Student: The target is the C-terminal GST domain of OpS6, a glutathione S-transferase-like protein from Beauveria bassiana. Its sequence is: SLQDKSLARAWLHLQMSAQAPVIGYKVWMGRTYDASQIVSANEFLTLEIKRVLGVLDKHLAKMGGPYLLGSKVSYADLAFVPHYMMLPLFVPDYDPATEYPHFAAWLAALKERPAVKKIAATKAALA

The starting design is a minibinder of 78 residues: GEEEFYKELDKLRQKLEEAESEEELLEAVSKFKSKMLEKFDDSDDEKSEIRFLQFMLPFIEIMATDYYDVLHRKVLKQ

Backbone model:
Amino acid sequence: SLQDKSLARAWLHLQMSAQAPVIGYKVWMGRTYDASQIVSANEFLTLEIKRVLGVLDKHLAKMGGPYLLGSKVSYADLAFVPHYMMLPLFVPDYDPATEYPHFAAWLAALKERPAVKKIAATKAALA
Amino acid sequence: GEEEFYKELDKLRQKLEEAESEEELLEAVSKFKSKMLEKFDDSDDEKSEIRFLQFMLPFIEIMATDYYDVLHRKVLKQ
Repeated sequence: SLQDKSLARAWLHLQMSAQAPVIGYKVWMGRTYDASQIVSANEFLTLEIKRVLGVLDKHLAKMGGPYLLGSKVSYADLAFVPHYMMLPLFVPDYDPATEYPHFAAWLAALKERPAVKKIAATKAALA
Repeated sequence: GEEEFYKELDKLRQKLEEAESEEELLEAVSKFKSKMLEKFDDSDDEKSEIRFLQFMLPFIEIMATDYYDVLHRKVLKQ
């Protein structure tokens, strides 16, 4: 529907303005500087990554899910998957399930989709 | 398909490289967002999901390299 398209666009905007830039900057800084030069920046960007997880978790708790727009998956959900599939690389030694259980359940459900499994398997084979 | 996909990524990379202000960087990303929305409609079959995910994968690398390289080299000049 037009309302669903509008809501999906708002979530895609969050993905492109909050998820991708924060994670991207954390990766860029790690490639550019020695770890000792960026301790504070790393900590700040890690907190920002976690803040965005919290935004998603709060919405999912309120909606009941299982997906961002309701019962049907959309590109609003899928847009977050490539970055969040790699979350252990970006925030090592962190399991979000305790702090953000609705986010964790949402990501787990997305990872079980055949399309996501196929992309994950292709990426692993090329690594 | 795949050719159209690489064309859009090449356009984004070129626009980022040509950018001389943060506003131009944001506009390049915004145009890429708009093209993604145009290409990916209500279709929810597995092939459409795979195509969308494949399109989003290179965006990880662009936001970790090209965007910040240009921002720091040309815009912040520090």

How does it sit?

Tutor: Every structure and binding outcome here is computed, not measured. The binder's third helix lies across a largely helical face of the target, running from the target's L78 and A115, past P82 and A20, to Y25 and W28. The binder's second helix adds contacts around the target's L12 and M16. Each round changes the binder and is judged against the incumbent, the best design so far.

Student: Round one is L57D. What does the leucine touch, and what happens?

Tutor: It rests on the target's I119. Computed binding goes down, and the start remains the incumbent. D57 forms a salt bridge with target K123, but the binder shifts and loses contacts with target R9, M16 and P82 while gaining others. In this design, the bridge apparently does not pay for the rearrangement.

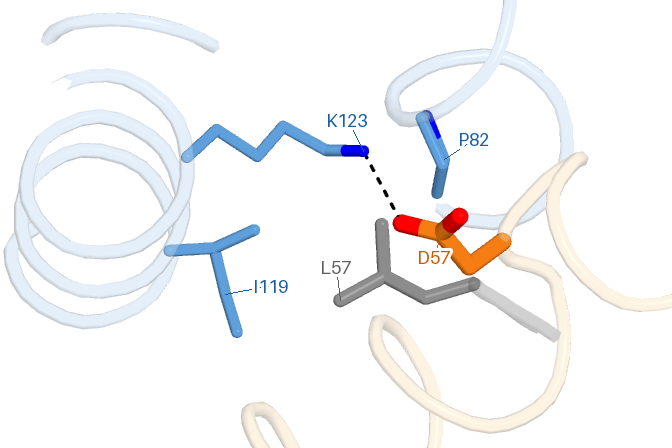
L57D near target P82, I119 and K123, with the old side chain gray, the new one orange and target residues blue. In every panel, a dashed line is a polar contact in that particular model; the text follows the consensus of the predictions, so the two can differ.

Student: What about M36T, in the second helix?

Tutor: M36 has no consistent contact with the target. Computed binding holds level, so the change is not kept. Threonine makes no lasting contact either, which probably explains the indifference.

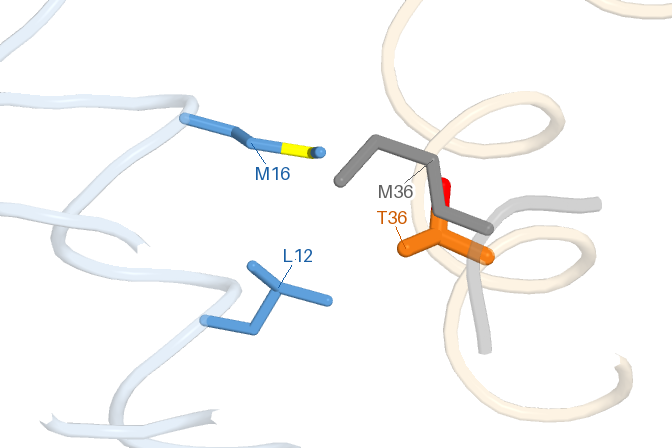
M36T beside target L12 and M16.

Student: Next come K33W, L53Y and T65D together.

Tutor: K33 lies against the target's M16, and T65 grazes its W28 and R31. L53 is enclosed by target L78, V81, P82, A115, V116 and I119. Computed binding goes down sharply, with no reliable placement of the binder. Tyrosine may be too bulky and polar for that hydrophobic pocket, though any of the changes could contribute.

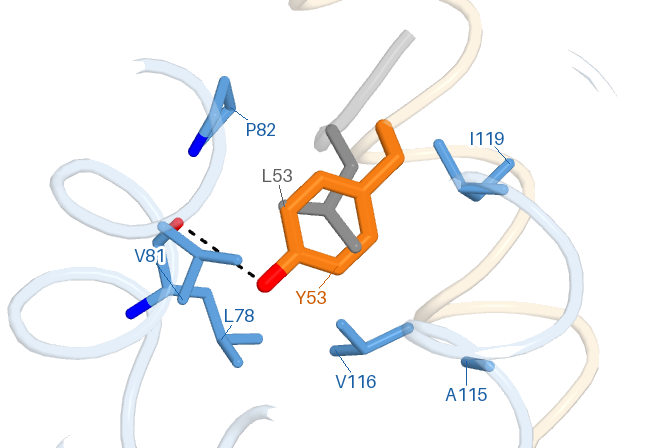
L53Y among target L78, V81, P82, A115, V116 and I119.

Student: And D41E with I60A?

Tutor: D41, in a loop, brushes the target's Y75, while I60 packs against its P82 and H83. Computed binding goes up, making this the incumbent. E41 still only brushes Y75, and A60 keeps just the H83 contact. A smaller side chain might let the helix settle more comfortably, but the contacts show no clear cause, and neither change is tested alone.

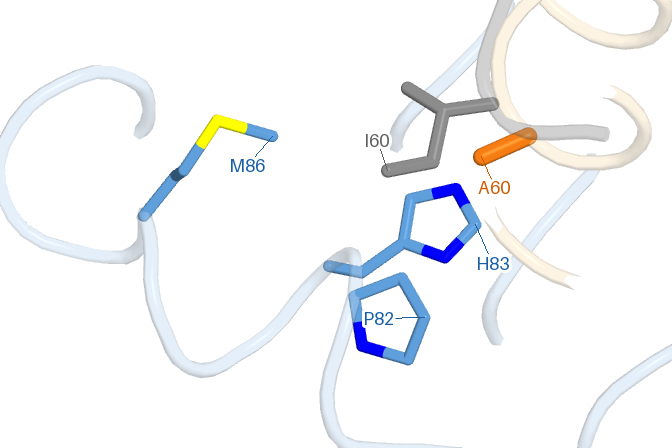
I60A beside target P82, H83 and M86.

Student: How do F40G and D69E fare?

Tutor: In the incumbent, F40 leans on the target's Y75 and D69 hydrogen-bonds to its W28. The pair sends computed binding down and is dropped. E69 keeps the hydrogen bond, whereas G40 hardly reaches Y75. Glycine is the likelier culprit, since it removes a large side chain and tends to loosen helices.

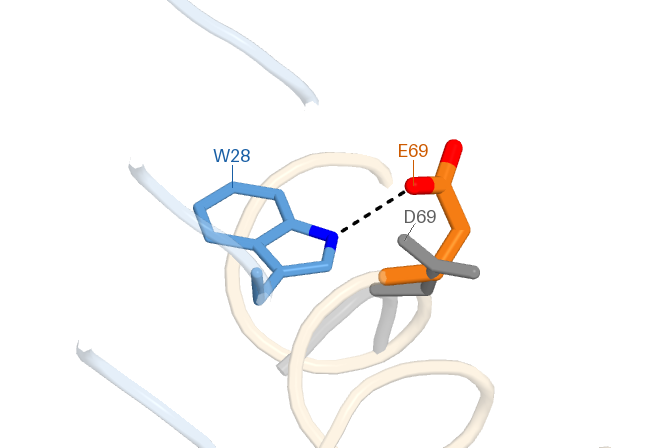
D69E next to target W28.

Student: What follows from D42Q and F52A?

Tutor: D42 skims the target's S74 and Y75, and F52 covers its Y75, L78 and A79. Down goes computed binding, so the incumbent stays. Neither replacement holds a contact, and the binder's E46 and E49 slip off target A115. Alanine probably leaves bare a hydrophobic patch that the ring covered, although D42Q may share the blame.

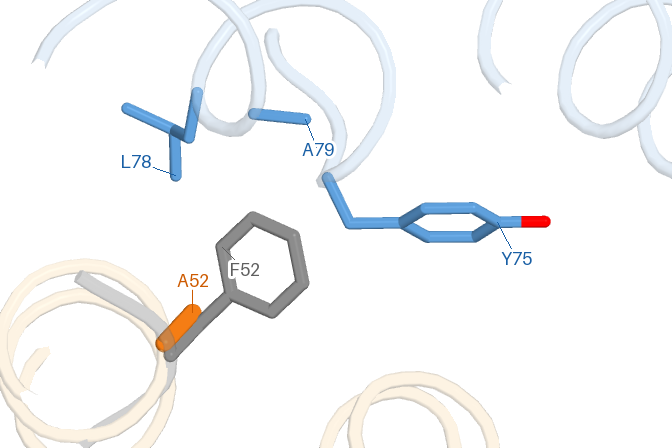
F52A facing target Y75, L78 and A79.

Student: Now S48L, E49Q and F52M.

Tutor: S48 just reaches the target's Y75, on the patch F52 covers. E49 packs against target L78 and A115 and forms a salt bridge with R113. Computed binding goes far down, and the modelled arrangement is too uncertain to read. Losing a charge pair and an aromatic ring together could unseat this end of the helix.

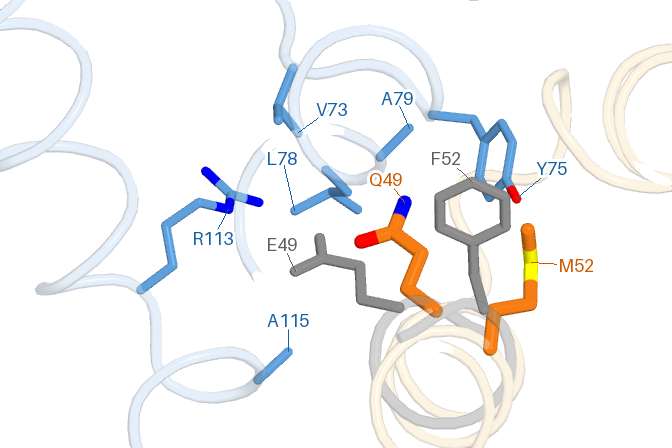
E49Q and F52M near target Y75, L78, A79 and R113.

Student: What does M36V do?

Tutor: In the present incumbent, M36 touches the target's M16. With valine, computed binding goes up, and the change is carried forward. V36 meets both target L12 and M16. A compact, nonpolar side chain seems to suit these greasy neighbors. Threonine has a similar shape but a polar hydroxyl, and brought no gain in the starting design.

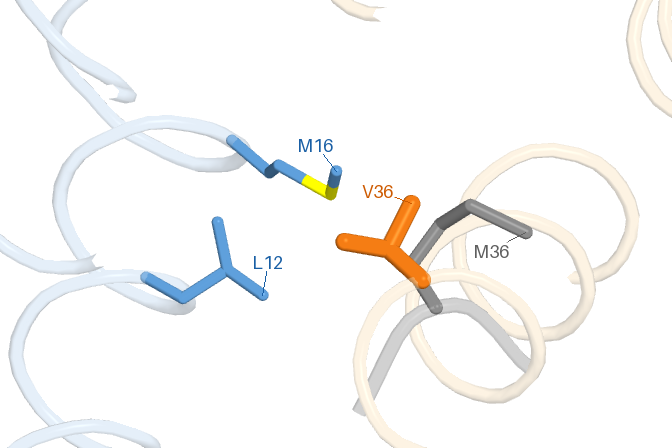
M36V beside target L12 and M16.

Student: Then L53W with Q54Y?

Tutor: L53 fills the pocket between the target's L78 and I119, and Q54 also touches I119. Computed binding goes down steeply, leaving no trustworthy pose. As with tyrosine at 53, crowding is a plausible cause, here with a second large ring next door.

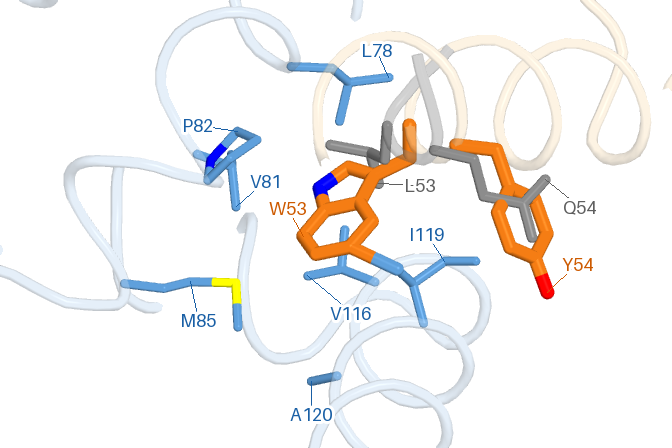
L53W and Q54Y near target L78, V81, P82, V116 and I119.

Student: What about V36T, E49P and E61Y?

Tutor: V36 sits on the target's L12 and M16, while E49 and E61 form salt bridges with its R113 and R31, respectively. Again computed binding goes down a long way, and the binder cannot be placed with confidence. Both bridging charges are removed, and proline, lacking a backbone NH, may distort the third helix.

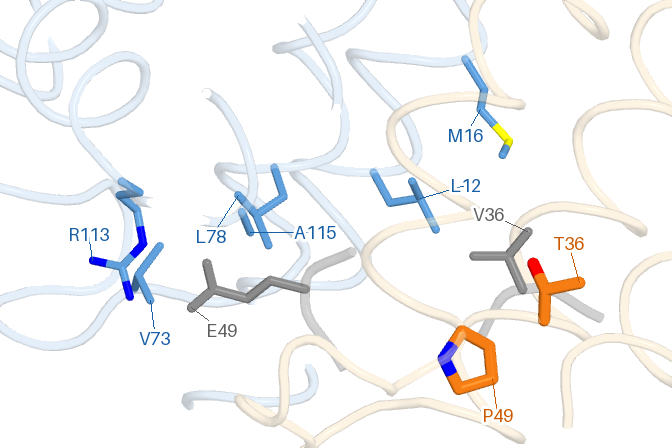
E49P and V36T, laid onto the earlier design's pose, near target L12, M16, L78 and R113.

Student: And I50L with A64L?

Tutor: I50 contacts the target's A115, and A64 its G24 and V27. Computed binding goes down, so neither is kept. L50 moves to target K118. L64 reaches target I23, V27, H83 and F90, and its backbone hydrogen-bonds to R31. Despite these and other gains, contacts with target A20 and P82 are lost elsewhere. Perhaps the larger residue props the helix away from its seat.

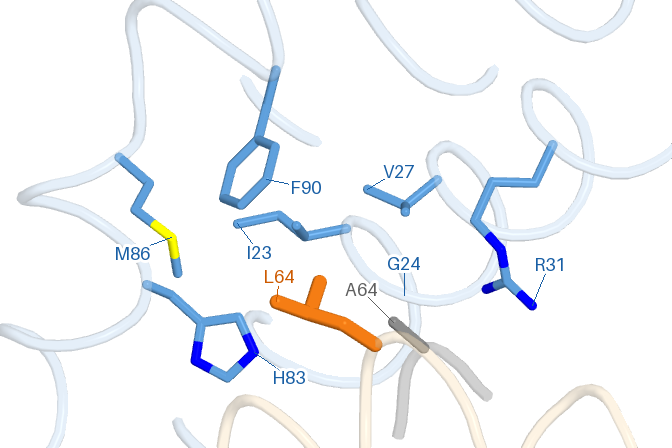
A64L among target I23, V27, R31, H83 and F90.

Student: Next are L53D, M63L and Y68N.

Tutor: L53 occupies its pocket, and M63 lies on the target's A20 and P21. Y68 packs against target G24, Y25 and W28 and hydrogen-bonds to the backbone of P21. The result is a large step down in computed binding, without a dependable pose. Burying a charge among hydrophobic residues is costly, so I suspect L53D most.

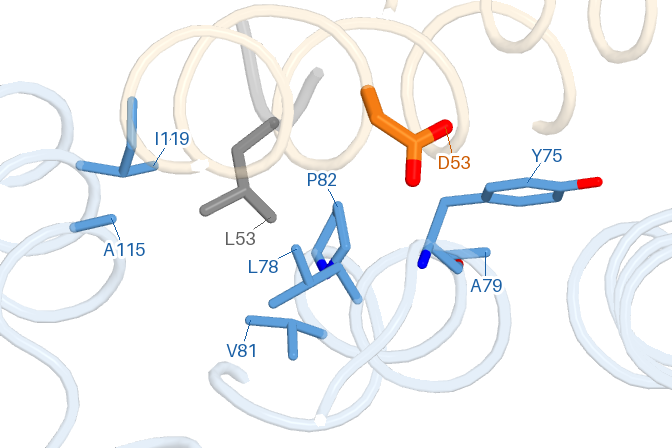
L53D, laid onto the earlier design's pose, among target L78, V81, P82, A115 and I119.

Student: How about D44W, E49Q and Y68V?

Tutor: D44 and E49 both pair with the target's R113 in the incumbent, and Y68 sits by its Y25 and W28. Computed binding goes down, and the incumbent stands. W44 packs on target S74, Y75 and L78 and hydrogen-bonds to the backbone of V73. Q49 retains only L78, and V68 keeps the packing without the hydrogen bond. Giving up both bridges to R113 may outweigh the new contacts.

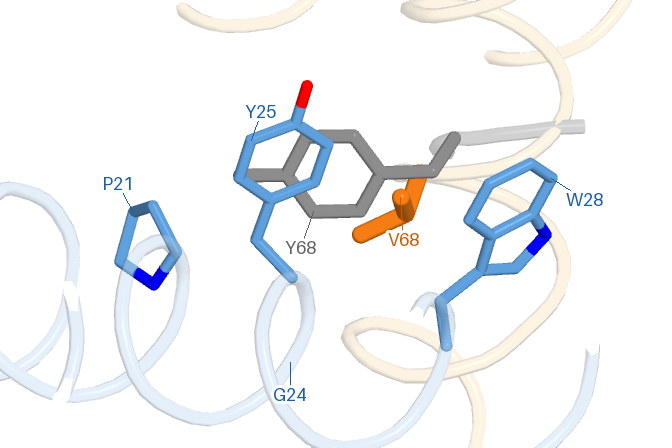
Y68V near target P21, G24, Y25 and W28.

Student: And E49Q with M63V and Y68W?

Tutor: These replace a bridge to the target's R113, the methionine on its A20 and P21, and the tyrosine by its Y25 and W28. They too take computed binding down and are discarded. W68 preserves the hydrogen bond to target P21 and much of the packing, but V63 reaches only A20, and Q49 loses R113 and A115. That recurring loss at 49 is suggestive, though never isolated.

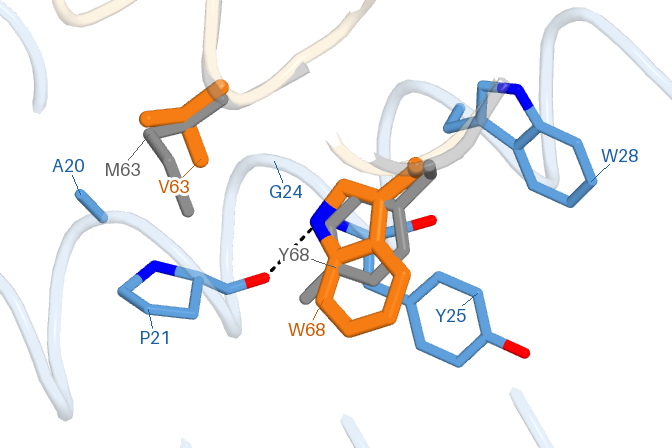
Y68W and M63V near target A20, P21, G24, Y25 and W28.

Student: What happens with S34E, L57D and Y68G?

Tutor: S34 has no regular partner, L57 packs against the target's P82 and I119, and Y68 has its hydrogen bond and packing around target P21, Y25 and W28. Computed binding goes up, and all three changes enter the incumbent. E34 stays clear of the target, G68 scarcely touches it, and D57 bridges to target K123. Elsewhere, binder E41 gains a salt bridge with target R9 and packs on Y75.

L57D alone lowered computed binding in the starting design, so its effect may depend on the surrounding sequence, or its companions may compensate. The contacts do not settle which, but they show that the tyrosine at 68 is dispensable here.

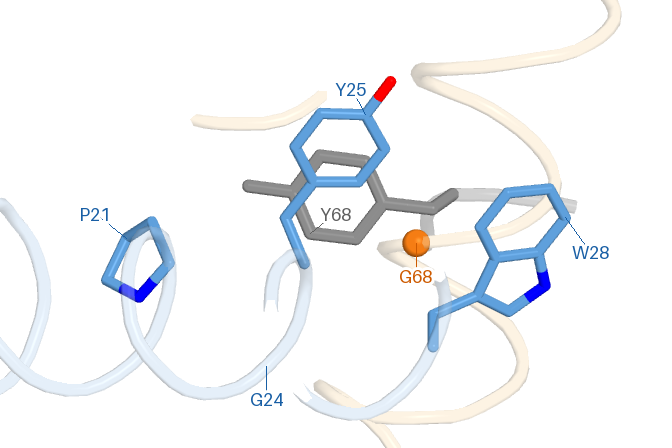
Y68G near target P21, G24, Y25 and W28.

Student: Now V29E, L37S and L53A.

Tutor: V29 touches the target's M16, L37 its R9, L12 and Y75, and L53 its hydrophobic pocket. Computed binding goes down heavily, and no convincing pose emerges. Both helices give up nonpolar side chains at once, and alanine would probably leave the pocket underfilled.

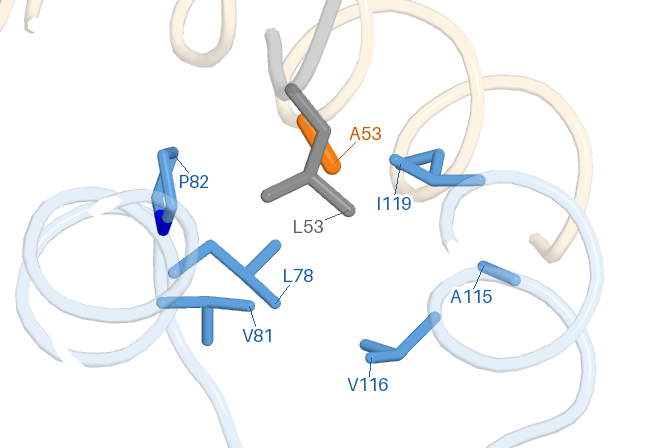
L53A among target L78, V81, P82, A115, V116 and I119.

Student: What does F40G do alone?

Tutor: F40 now only grazes the target's Y75. With glycine there, computed binding goes down, and the change is rejected. G40 faintly meets target A8 and L12, and the second helix trades contacts: binder V29 leaves target M16, and binder K33 leaves L12 and H13. F40 may matter more for shaping the binder than for touching the target.

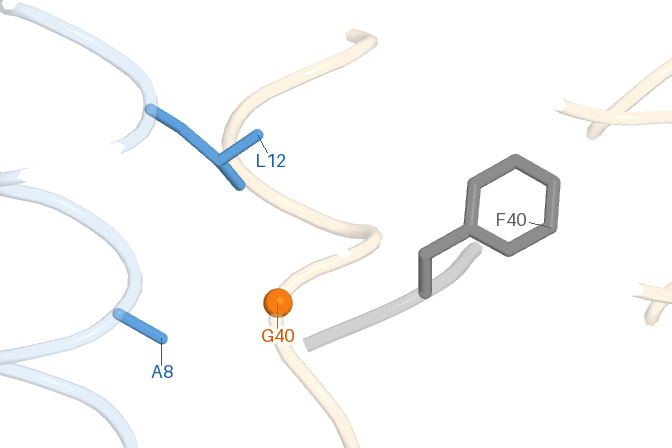
F40G near target A8 and L12, with the old binder laid onto the new pose.

Student: And F40G alongside A64T and D69E?

Tutor: F40 brushes the target's Y75, A64 rests on its V27, and D69 on its W28. This set also moves computed binding down and is not adopted. T64 adds target G24 and a backbone hydrogen bond to R31, and E69 stays on W28. However, binder E41 and D42 lose their bridges to target R9 and K5, perhaps because the neighboring glycine loosens their loop.

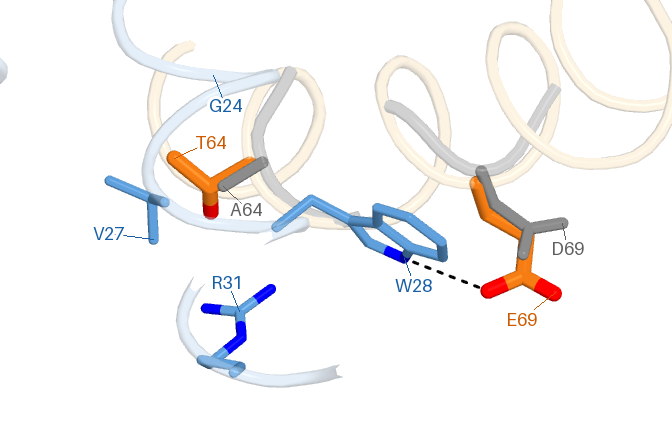
A64T and D69E near target G24, V27, W28 and R31.

Student: What about just A64T and D69E?

Tutor: The old contacts are again the target's V27 and W28. Computed binding is essentially unchanged, so the incumbent remains. T64 touches target G24 and V27, and E69 keeps W28. Binder E41 gains a bridge to target K5 while binder E61 loses its bridge to R31. With this pair tolerated, F40G looks responsible for the previous round's decline.

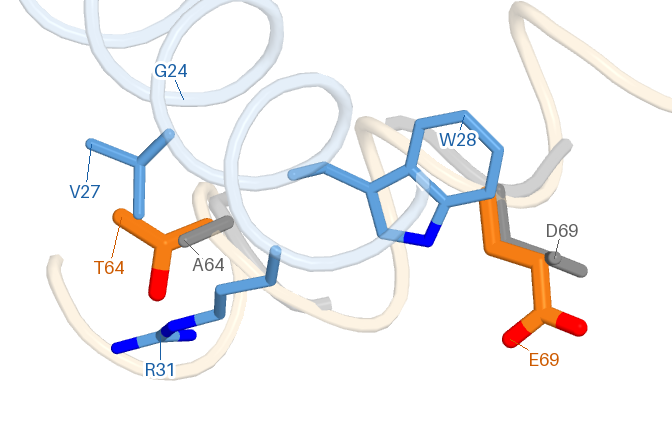
A64T and D69E beside target G24, V27, W28 and R31.

Student: Which design is best overall?

Tutor: The one from round fifteen, carrying S34E, M36V, D41E, L57D, I60A and Y68G. Its computed binding is far above the start's, and its interface is predicted with confidence. Its sequence is: GEEEFYKELDKLRQKLEEAESEEELLEAVSKFKEKVLEKFEDSDDEKSEIRFLQFMDPFAEIMATDYGDVLHRKVLKQ

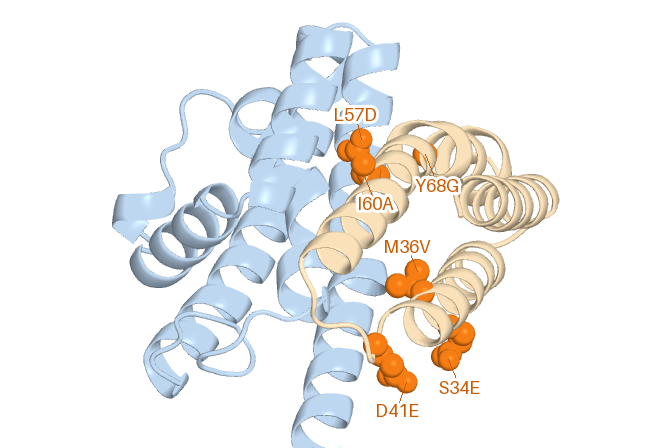
The whole final complex, with the target pale blue, the binder pale orange and side chains that differ from the start as orange spheres.

Student: So what does this target want from a binder?

Tutor: The predictions favor a helix anchored by leucine at 53, in the pocket lined by target L78, V81, P82, A115, V116 and I119, with phenylalanine at 52 over target Y75, L78 and A79. Every variant with an aromatic, charged or tiny residue at 53 fares far worse, though always alongside other changes.

Around the target's L12 and M16, they favor nonpolar packing from binder V29, F32, V36, L37, M56 and F59, with valine at 36 supported by a single change. Binder M63 covers target A20 and P21. Small residues serve at 60, 64 and 68, while binder H72 packs on target Y25 and W28.

At the edges, the favored design offers acids to the target's basic residues: E41 to R9, D42 to K5, E49 to R113, E61 to R31 and, in this setting, D57 to K123. The predictions argue against glycine at 40 and, less directly, against losing the acid at 49 or the ring at 52, or putting leucine at 64. Extra contacts alone are no guarantee that computed binding goes up.